# Weighing substitutions in a minibinder

The target is a DUF6265 domain-containing protein from Bacteroidota.

Target sequence: MKKTTTIVAVVGILMLCSWTGYFNNDIKKAGWLIGTWENKTQRGSLFETWIPLNENEFSGKSYMVKDKDTMVFETIRLLQEKEQLFYIPVVKNQNEGQPVRFALKSISENSLVFENPVHDFPQLISYTRITSDSLLAEISGTRNGQPRSQRFPMKKVK

Starting binder sequence: DKKAKIYMLRFWFELQAGQMEDMIGELKEEADEDNEHLVEEAEDLLESFEKDFEKNVENGKFTISDLEDYGMAFEEIVEEFFR

Structure prediction before any mutation:
């Protein structure tokens, strides 16, 4: 009687099924973020540029250009760690230069929402693709007990 | 150090002032006789913002908190305009 052989075969099949079901690659759904985006004003433009670094990380930079001068406000890591996507900005002269981590709260093909509920402000950061070449970035939450939000409509620059 | 902080504050000021100017342009296009006075209030606020910044940035009296205060006051005008 070969009952031991039957048990081994069943275990092997279950292990294979487990591998196919567990891979999460949320960063691929953020691929539309790659490129340079502009919020143009009469006094200058706010830019945000995203580049891919590897299969698990995008690098972002938020900066303003005025009269041929450039000021970088922050750098950002969009980082896939295992099964979680993180938004990790470093704001110049904020948080003593320490990174702040926002975890992915929700995602769709046109939307990314990141959250850090214990952060002072913002607690939510979102990117919504409106068209193939336009998005809305938004930061929101509570500051000093008051609800606050700021929206950045942006157009893709080729 | 102090020069770098003033330089960065000027970039934030210019961004915010530009956003206020763009919104004022939109308010002017949408204004009627019931809310036209709010366009004037928004223009006066922008002028005050610019004068206060230029008077007080080099001597250290203009801070990030002042940017936030002007931004909040402006948002209140826009909210009232659209009711």
């Amino acid at each position: 009687m070969k009952k031991t052989t039957t048990i081994v075969a069943v275990v092997g099949i279950l292990m294979l099924c487990s591998w196919t079901g567990y891979f999460n690659n949320d960063i691929k759904k953020a691929g539309w973020l790659i490129g340079t985006w502009e919020n143009k004003t009469q006094r200058g433009s706010l830019f945000e540029t995203w580049i891919p670094l590897n299969e698990n990380e995008f690098s972002g930079k938020s900066y303003m250009v005025k009269d041929k001068d450039t000021m970088v406000f922050e750098t950002i890591r969009l980082l896939q760690e295992k099964e979680q996507l993180f938004y990790i900005p470093v704001v110049k002269n904020q948080n003593e230069g320490q990174p702040v981590r926002f975890a992915l709260k929700s995602i769709s093909e046109n939307s990314l929402v990141f959250e850090n509920p214990v952060h002072d402000f913002p607690q939510l950061i979102s990117y919504t693709r409106i068209t193939s070449d336009s998005l809305l970035a938004e930061i929101s939450g509570t500051r000093n007990g008051q609800p606050r939000s700021q929206r950045f409509p942006m157009k893709k620059v080729k | 150090d102090k020069k770098a902080k003033i330089y960065m504050l000027r970039f934030w000021f210019e961004l915010q002032a530009g956003q206020m100017e763009d919104m004022i342009g939109e308010l002017k296009e949408e204004a009627d006789e019931d809310n036209e006075h709010l366009v004037e209030e928004a223009e006066d606020l922008l002028e005050s913002f610019e004068k206060d910044f230029e008077k007080n940035v080099e001597n250290g009296k203009f801070t990030i908190s002042d940017l936030e205060d002007y931004g909040m006051a402006f948002e209140e005008i826009v909210e009232e305009f659209f009711r």

All structures and outcomes here are computed rather than measured, with each substitution's effect inferred from a predicted interface.

## 1. Glutamate 75 to arginine

True or false: changing the binder's glutamate 75 to arginine gives a design predicted to outperform the starting one. False, it is predicted to underperform.

Glu75, on helix 3, only grazes the target's Ser149, yet with arginine the binder cannot be placed reliably. Reversing the charge may bring repulsion from a target strand that also carries Arg148. Glutamate stays.

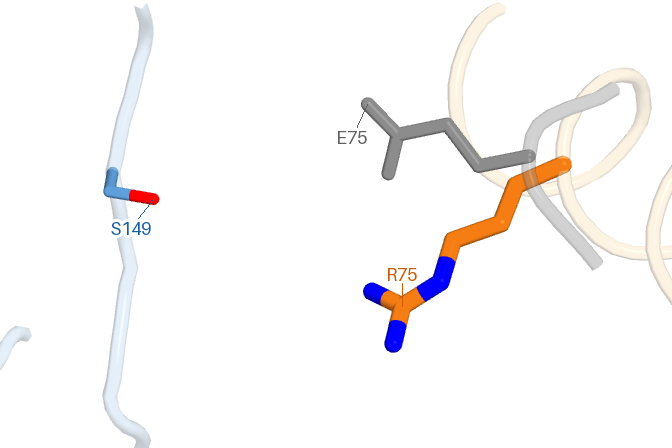
Glutamate 75 to arginine beside the target's Ser149, with the old side chain gray, the new one orange and the target's residues blue. Here and below, any dashes link polar atoms that lie close in one sampled model; a bond that most other predictions lack is treated as absent in the text.

## 2. Glycine 18 to alanine

Does changing glycine 18 to alanine improve predicted recognition of the target? No, it worsens sharply.

Gly18, on helix 1, lightly brushes the target's Thr41, Gln42 and Arg43. With alanine, no dependable arrangement of the complex emerges. The helix probably passes so close to the target that even a methyl group is too much, and glycine remains.

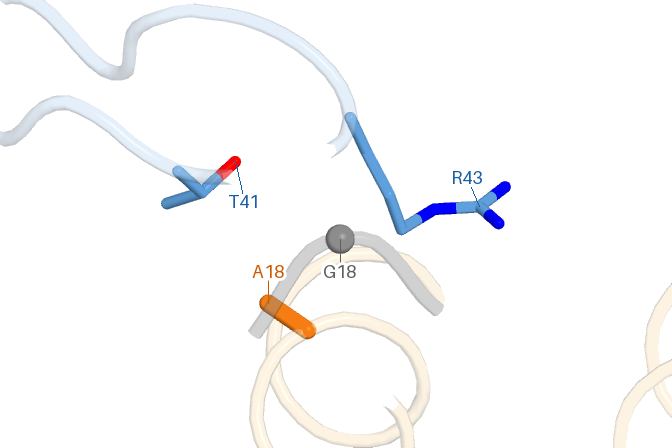
Glycine 18 to alanine, with the target's Thr41 and Arg43.

## 3. Tryptophan 12 to methionine

Is predicted binding worse than in the best design so far when we change tryptophan 12 to methionine? No, it's better.

Both side chains reach from helix 1 to the target's Phe73. Elsewhere, binder Met8 gains contact with target Lys92, and binder Gln19 gains a hydrogen bond to target Asn39. Methionine is hydrophobic but slimmer and more flexible than tryptophan, which may let the helix settle more comfortably. Met12 is carried forward.

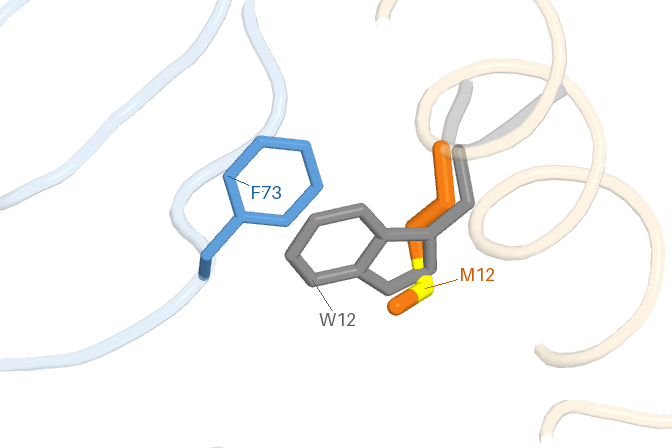
Tryptophan 12 to methionine, with the target's Phe73.

## 4. Glutamate 75 to tyrosine

Is the modelled complex favored or disfavored by changing glutamate 75 to tyrosine? Disfavored.

Glutamate only skims the target's Ser149 and Gln150, whereas tyrosine forms a hydrogen bond to Ser149. Meanwhile, binder Met8 loses touch with target Lys92. Both arginine and tyrosine remove a negative charge here, so that charge may be worth more than an added hydrogen bond. We keep Glu75.

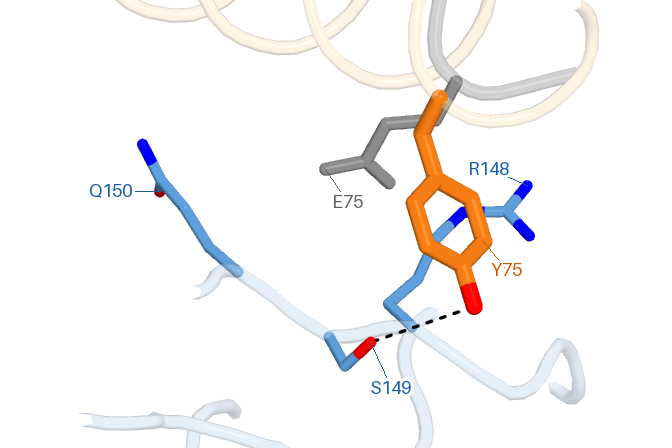
Glutamate 75 to tyrosine, with the target's Arg148, Ser149 and Gln150.

## 5. Glutamate 21 to aspartate

Does changing glutamate 21 to aspartate reduce predicted affinity? Yes, it seems to fall steeply.

Glu21, on helix 1, forms a salt bridge with Arg43 in a target loop. Aspartate keeps the bridge, rests against Arg43 and adds a backbone hydrogen bond to target Gln42, but the binder shifts. Its Tyr7, Arg10 and Phe11 find new contacts, while Met8 loses the target's Met71 and Lys92, and Phe11 loses the target's Asp69. Being one carbon shorter, aspartate may pull the helix out of position to reach its partner. Glu21 stays.

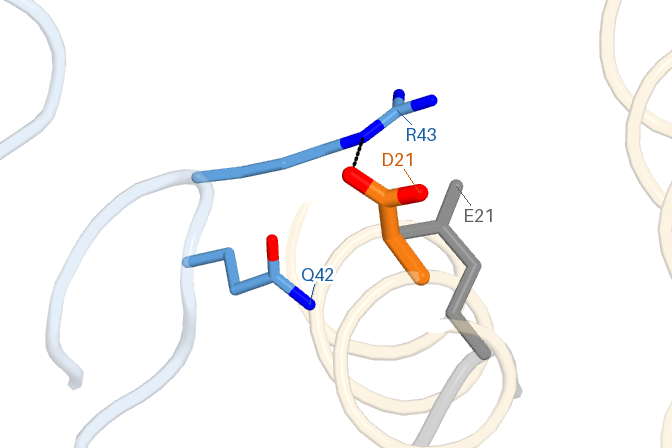
Glutamate 21 to aspartate, with the target's Gln42 and Arg43.

## 6. Glutamate 50 to histidine

Is changing glutamate 50 to histidine a predicted upgrade? No, a large downgrade.

Glu50 reaches from helix 2 to make another salt bridge with the target's Arg43. With histidine, the binder's placement becomes uncertain. Histidine is mostly uncharged at neutral pH and presumably cannot stand in for the carboxylate, so we keep Glu50.

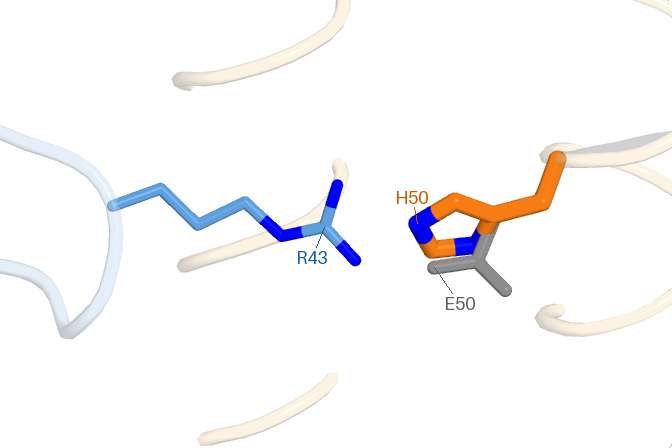
Glutamate 50 to histidine, with the variant laid onto the earlier design's pose beside the target's Arg43.

## 7. Glutamine 19 to glycine

True or false: changing glutamine 19 to glycine is expected to beat the best design so far. False, it is expected to fall far short.

Gln19, on helix 1, hydrogen-bonds to the target's Asn39, while glycine manages only a faint touch on target Thr41. Binder Phe11 and Glu14 also lose contact with target Asp69 and Lys66, respectively. The missing bond and glycine's tendency to loosen helices could both contribute. Gln19 remains.

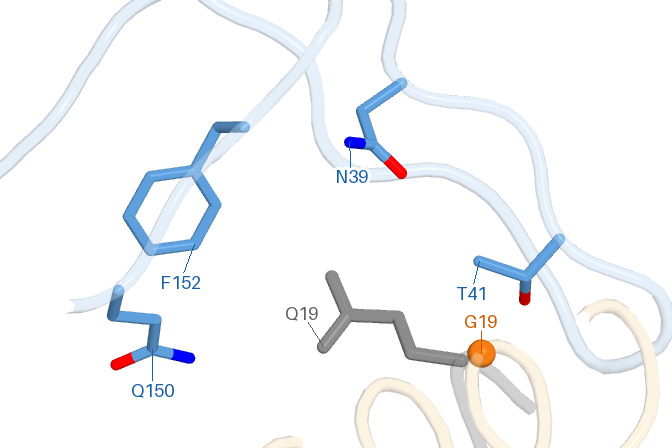
Glutamine 19 to glycine, with the target's Asn39, Thr41, Gln150 and Phe152.

## 8. Tyrosine 7 to lysine

Does changing tyrosine 7 to lysine confer better recognition of the target? Yes, predicted recognition improves.

Tyr7, on helix 1, hydrogen-bonds to the target's Asp69 and leans on its Met71. Lysine gives up that bond but keeps the Met71 contact, and binder Met8 now reaches target Phe73. Lysine's long hydrocarbon stem can provide packing, while its positive tip plausibly suits the nearby Asp69. Lys7 is carried forward.

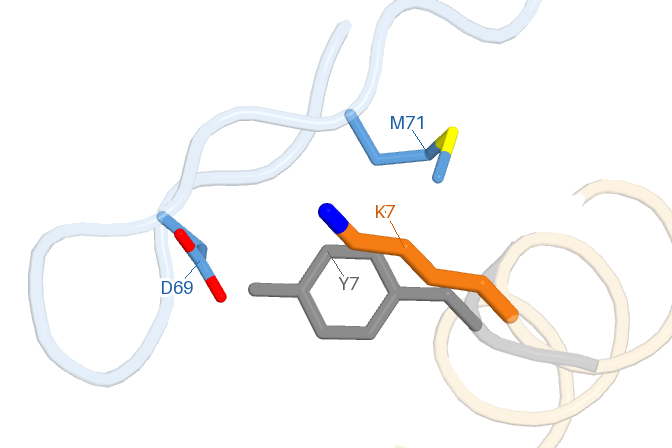
Tyrosine 7 to lysine, with the target's Asp69 and Met71.

## 9. Glutamate 14 to alanine and glycine 18 to threonine

Is predicted binding worse if we change both glutamate 14 to alanine and glycine 18 to threonine? Yes, far worse.

On helix 1, Glu14 forms a salt bridge with target Arg43 and lies against target Lys66, while Gly18 skirts target Thr41 through Arg43. The new design has no reliable placement. Alanine removes a charge, and threonine adds bulk where even alanine fares badly, but this design cannot apportion the blame. Neither substitution is kept.

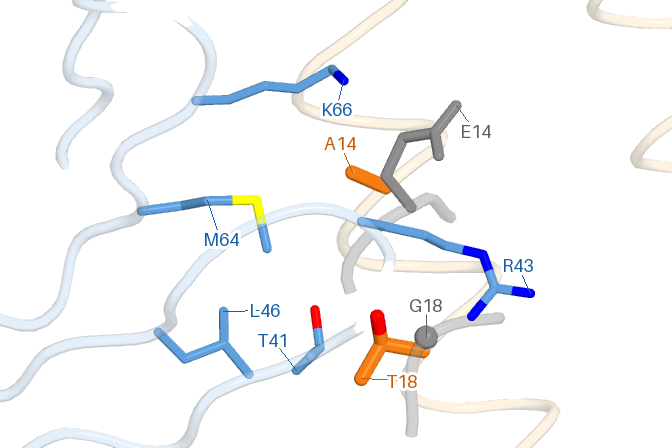
Glutamate 14 to alanine and glycine 18 to threonine, with the target's Thr41, Arg43, Leu46, Met64 and Lys66.

## 10. Methionine 72 to tryptophan

Does changing methionine 72 to tryptophan favor or disfavor complex formation? It is predicted to favor it.

Met72, on helix 3, rests on the target's Arg148. Tryptophan spreads across the target's Phe121, Arg148, Ser149 and Gln150, its broad ring probably covering surface that methionine leaves open. Binder Glu76 also gains a salt bridge with Arg148, although binder Met8 slips off target Phe73. Trp72 is carried forward.

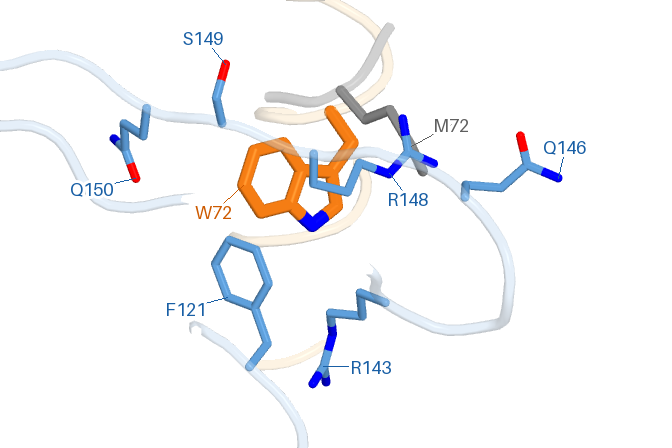
Methionine 72 to tryptophan, with the target's Phe121, Arg143, Gln146, Arg148, Ser149 and Gln150.

## 11. Tryptophan 72 to phenylalanine

Does changing tryptophan 72 to phenylalanine reduce computed affinity? No, it seems about steady.

Phenylalanine keeps the target's Phe121 and Arg148, trading Ser149 and Gln150 for Arg143. Binder Glu75 also gains a salt bridge with target Arg151. The tie suggests that what matters is an aromatic ring spanning Phe121 and Arg148. The best design so far retains Trp72.

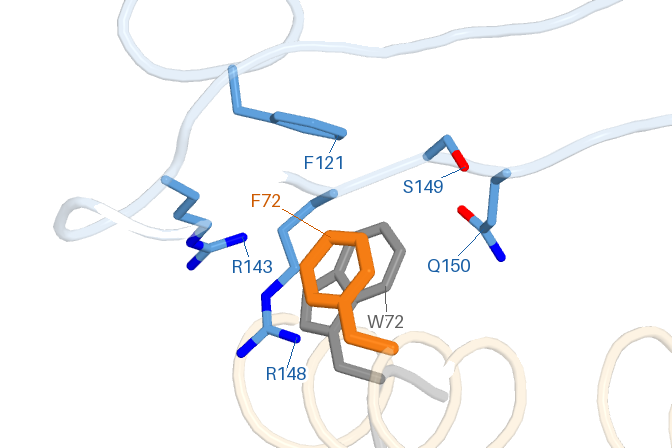
Tryptophan 72 to phenylalanine, with the target's Phe121, Arg143, Arg148, Ser149 and Gln150.

## 12. Phenylalanine 11 to isoleucine

Is changing phenylalanine 11 to isoleucine an upgrade? No, the prediction is a severe downgrade.

From helix 1, Phe11 covers Met64, Asp69, Met71 and Phe73 on the target's strands. Isoleucine reaches only the two methionines. Binder Glu14 gains packing against target Arg43, but binder Asp22 and Trp72 lose target Thr41 and Ser149, respectively. Hydrophobicity alone appears insufficient without the ring's reach and flat shape. Phe11 stays.

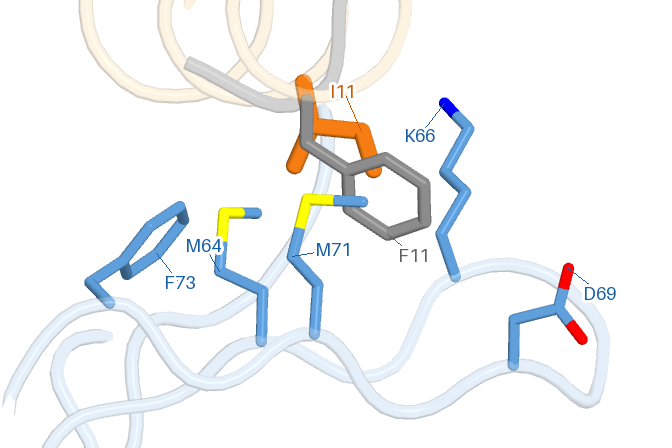
Phenylalanine 11 to isoleucine, with the target's Met64, Lys66, Asp69, Met71 and Phe73.

## 13. Glutamate 68 to glutamine

True or false: changing glutamate 68 to glutamine would outdo the best design so far in predicted binding. False, the two roughly tie.

Glu68, on helix 3, forms a salt bridge with the target's Arg143, and glutamine replaces it with a hydrogen bond. Binder Lys7 loses a salt bridge with target Asp69, and binder Asp22 loses contact with target Thr41. A neutral polar partner may be enough for Arg143, but with no gain, Glu68 remains.

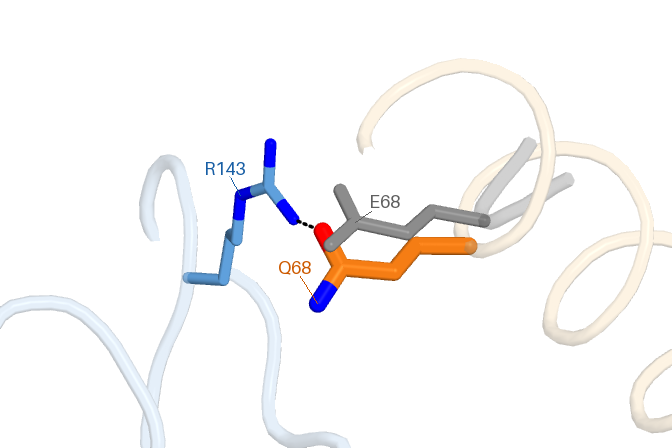
Glutamate 68 to glutamine, with the target's Arg143.

## 14. Aspartate 22 to arginine and glutamate 76 to aspartate

Does changing aspartate 22 to arginine, together with glutamate 76 to aspartate, improve modelled recognition? Yes, it improves.

On helix 1, Asp22 touches the target's Thr41 and hydrogen-bonds to its Gln42, whereas arginine bonds to the backbone of target Lys40. On helix 3, aspartate preserves the salt bridge that Glu76 makes with target Arg148. The new backbone bond may help, as may the shorter acid, but we cannot separate their effects. Both are carried forward.

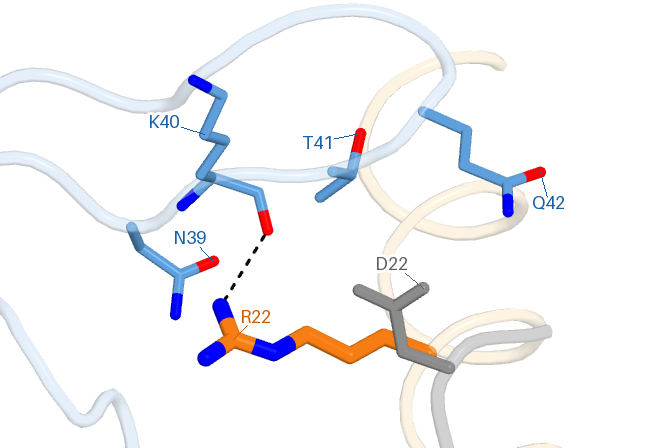
Aspartate 22 to arginine, with the target's Asn39, Lys40, Thr41 and Gln42.

## 15. Arginine 22 to asparagine

Is predicted binding worse after changing arginine 22 to asparagine? No, it's better.

Asparagine, like arginine, hydrogen-bonds to the backbone of target Lys40, and binder Glu14 gains packing against target Arg43. The contacts alone hardly explain the improvement. Perhaps a compact, neutral amide makes the bond with less loss of flexibility and no positive charge beside a basic stretch of the target. Asn22 is kept.

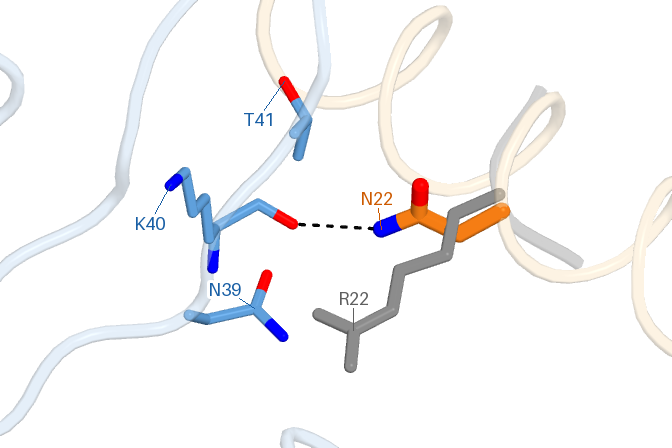
Arginine 22 to asparagine, with the target's Asn39, Lys40 and Thr41.

## What this target wants from a binder

Design 15 is the best overall, predicted to bind far better than the start. It carries the new residues Lys7, Met12, Asn22, Trp72 and Asp76.

Its sequence: DKKAKIKMLRFMFELQAGQMENMIGELKEEADEDNEHLVEEAEDLLESFEKDFEKNVENGKFTISDLEDYGWAFEDIVEEFFR

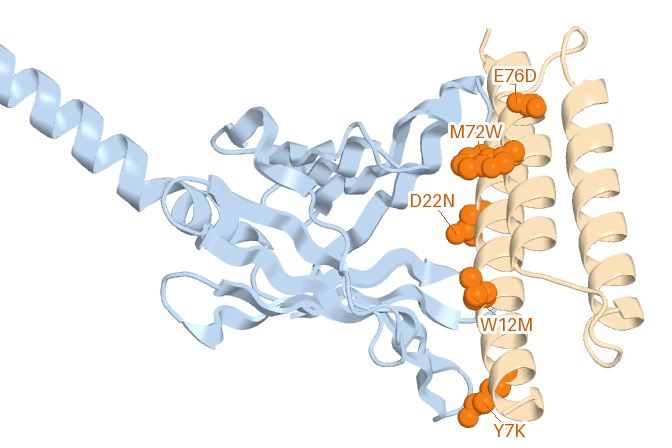
The whole final complex, with the target pale blue, the binder pale orange and the side chains that differ from the start as orange spheres.

The predictions favor a hydrophobic face on helix 1, where binder Met8, Phe11, Met12 and Leu15 cover the target's Leu46, Met64, Met71 and Phe73. Position 11 does better with a ring than with isoleucine, and position 12 with methionine than with tryptophan. At the edge, binder Lys7 pairs with target Asp69.

Around the target's Arg43, they favor three binder glutamates, at 14, 21 and 50, with glycine at 18. Nearby, the amides of binder Gln19 and Asn22 bond to the target's Asn39 and Lys40 backbone, respectively.

On helix 3, they favor an aromatic residue at 72 against target Phe121 and Arg148. An acid at 76 pairs with Arg148, and either glutamate or glutamine at 68 serves target Arg143.

In the binder, the predictions argue against adding bulk at 18, shortening the acid at 21, removing the side chain at 19, losing the ring at 11, or giving up the glutamates at 50 and 75.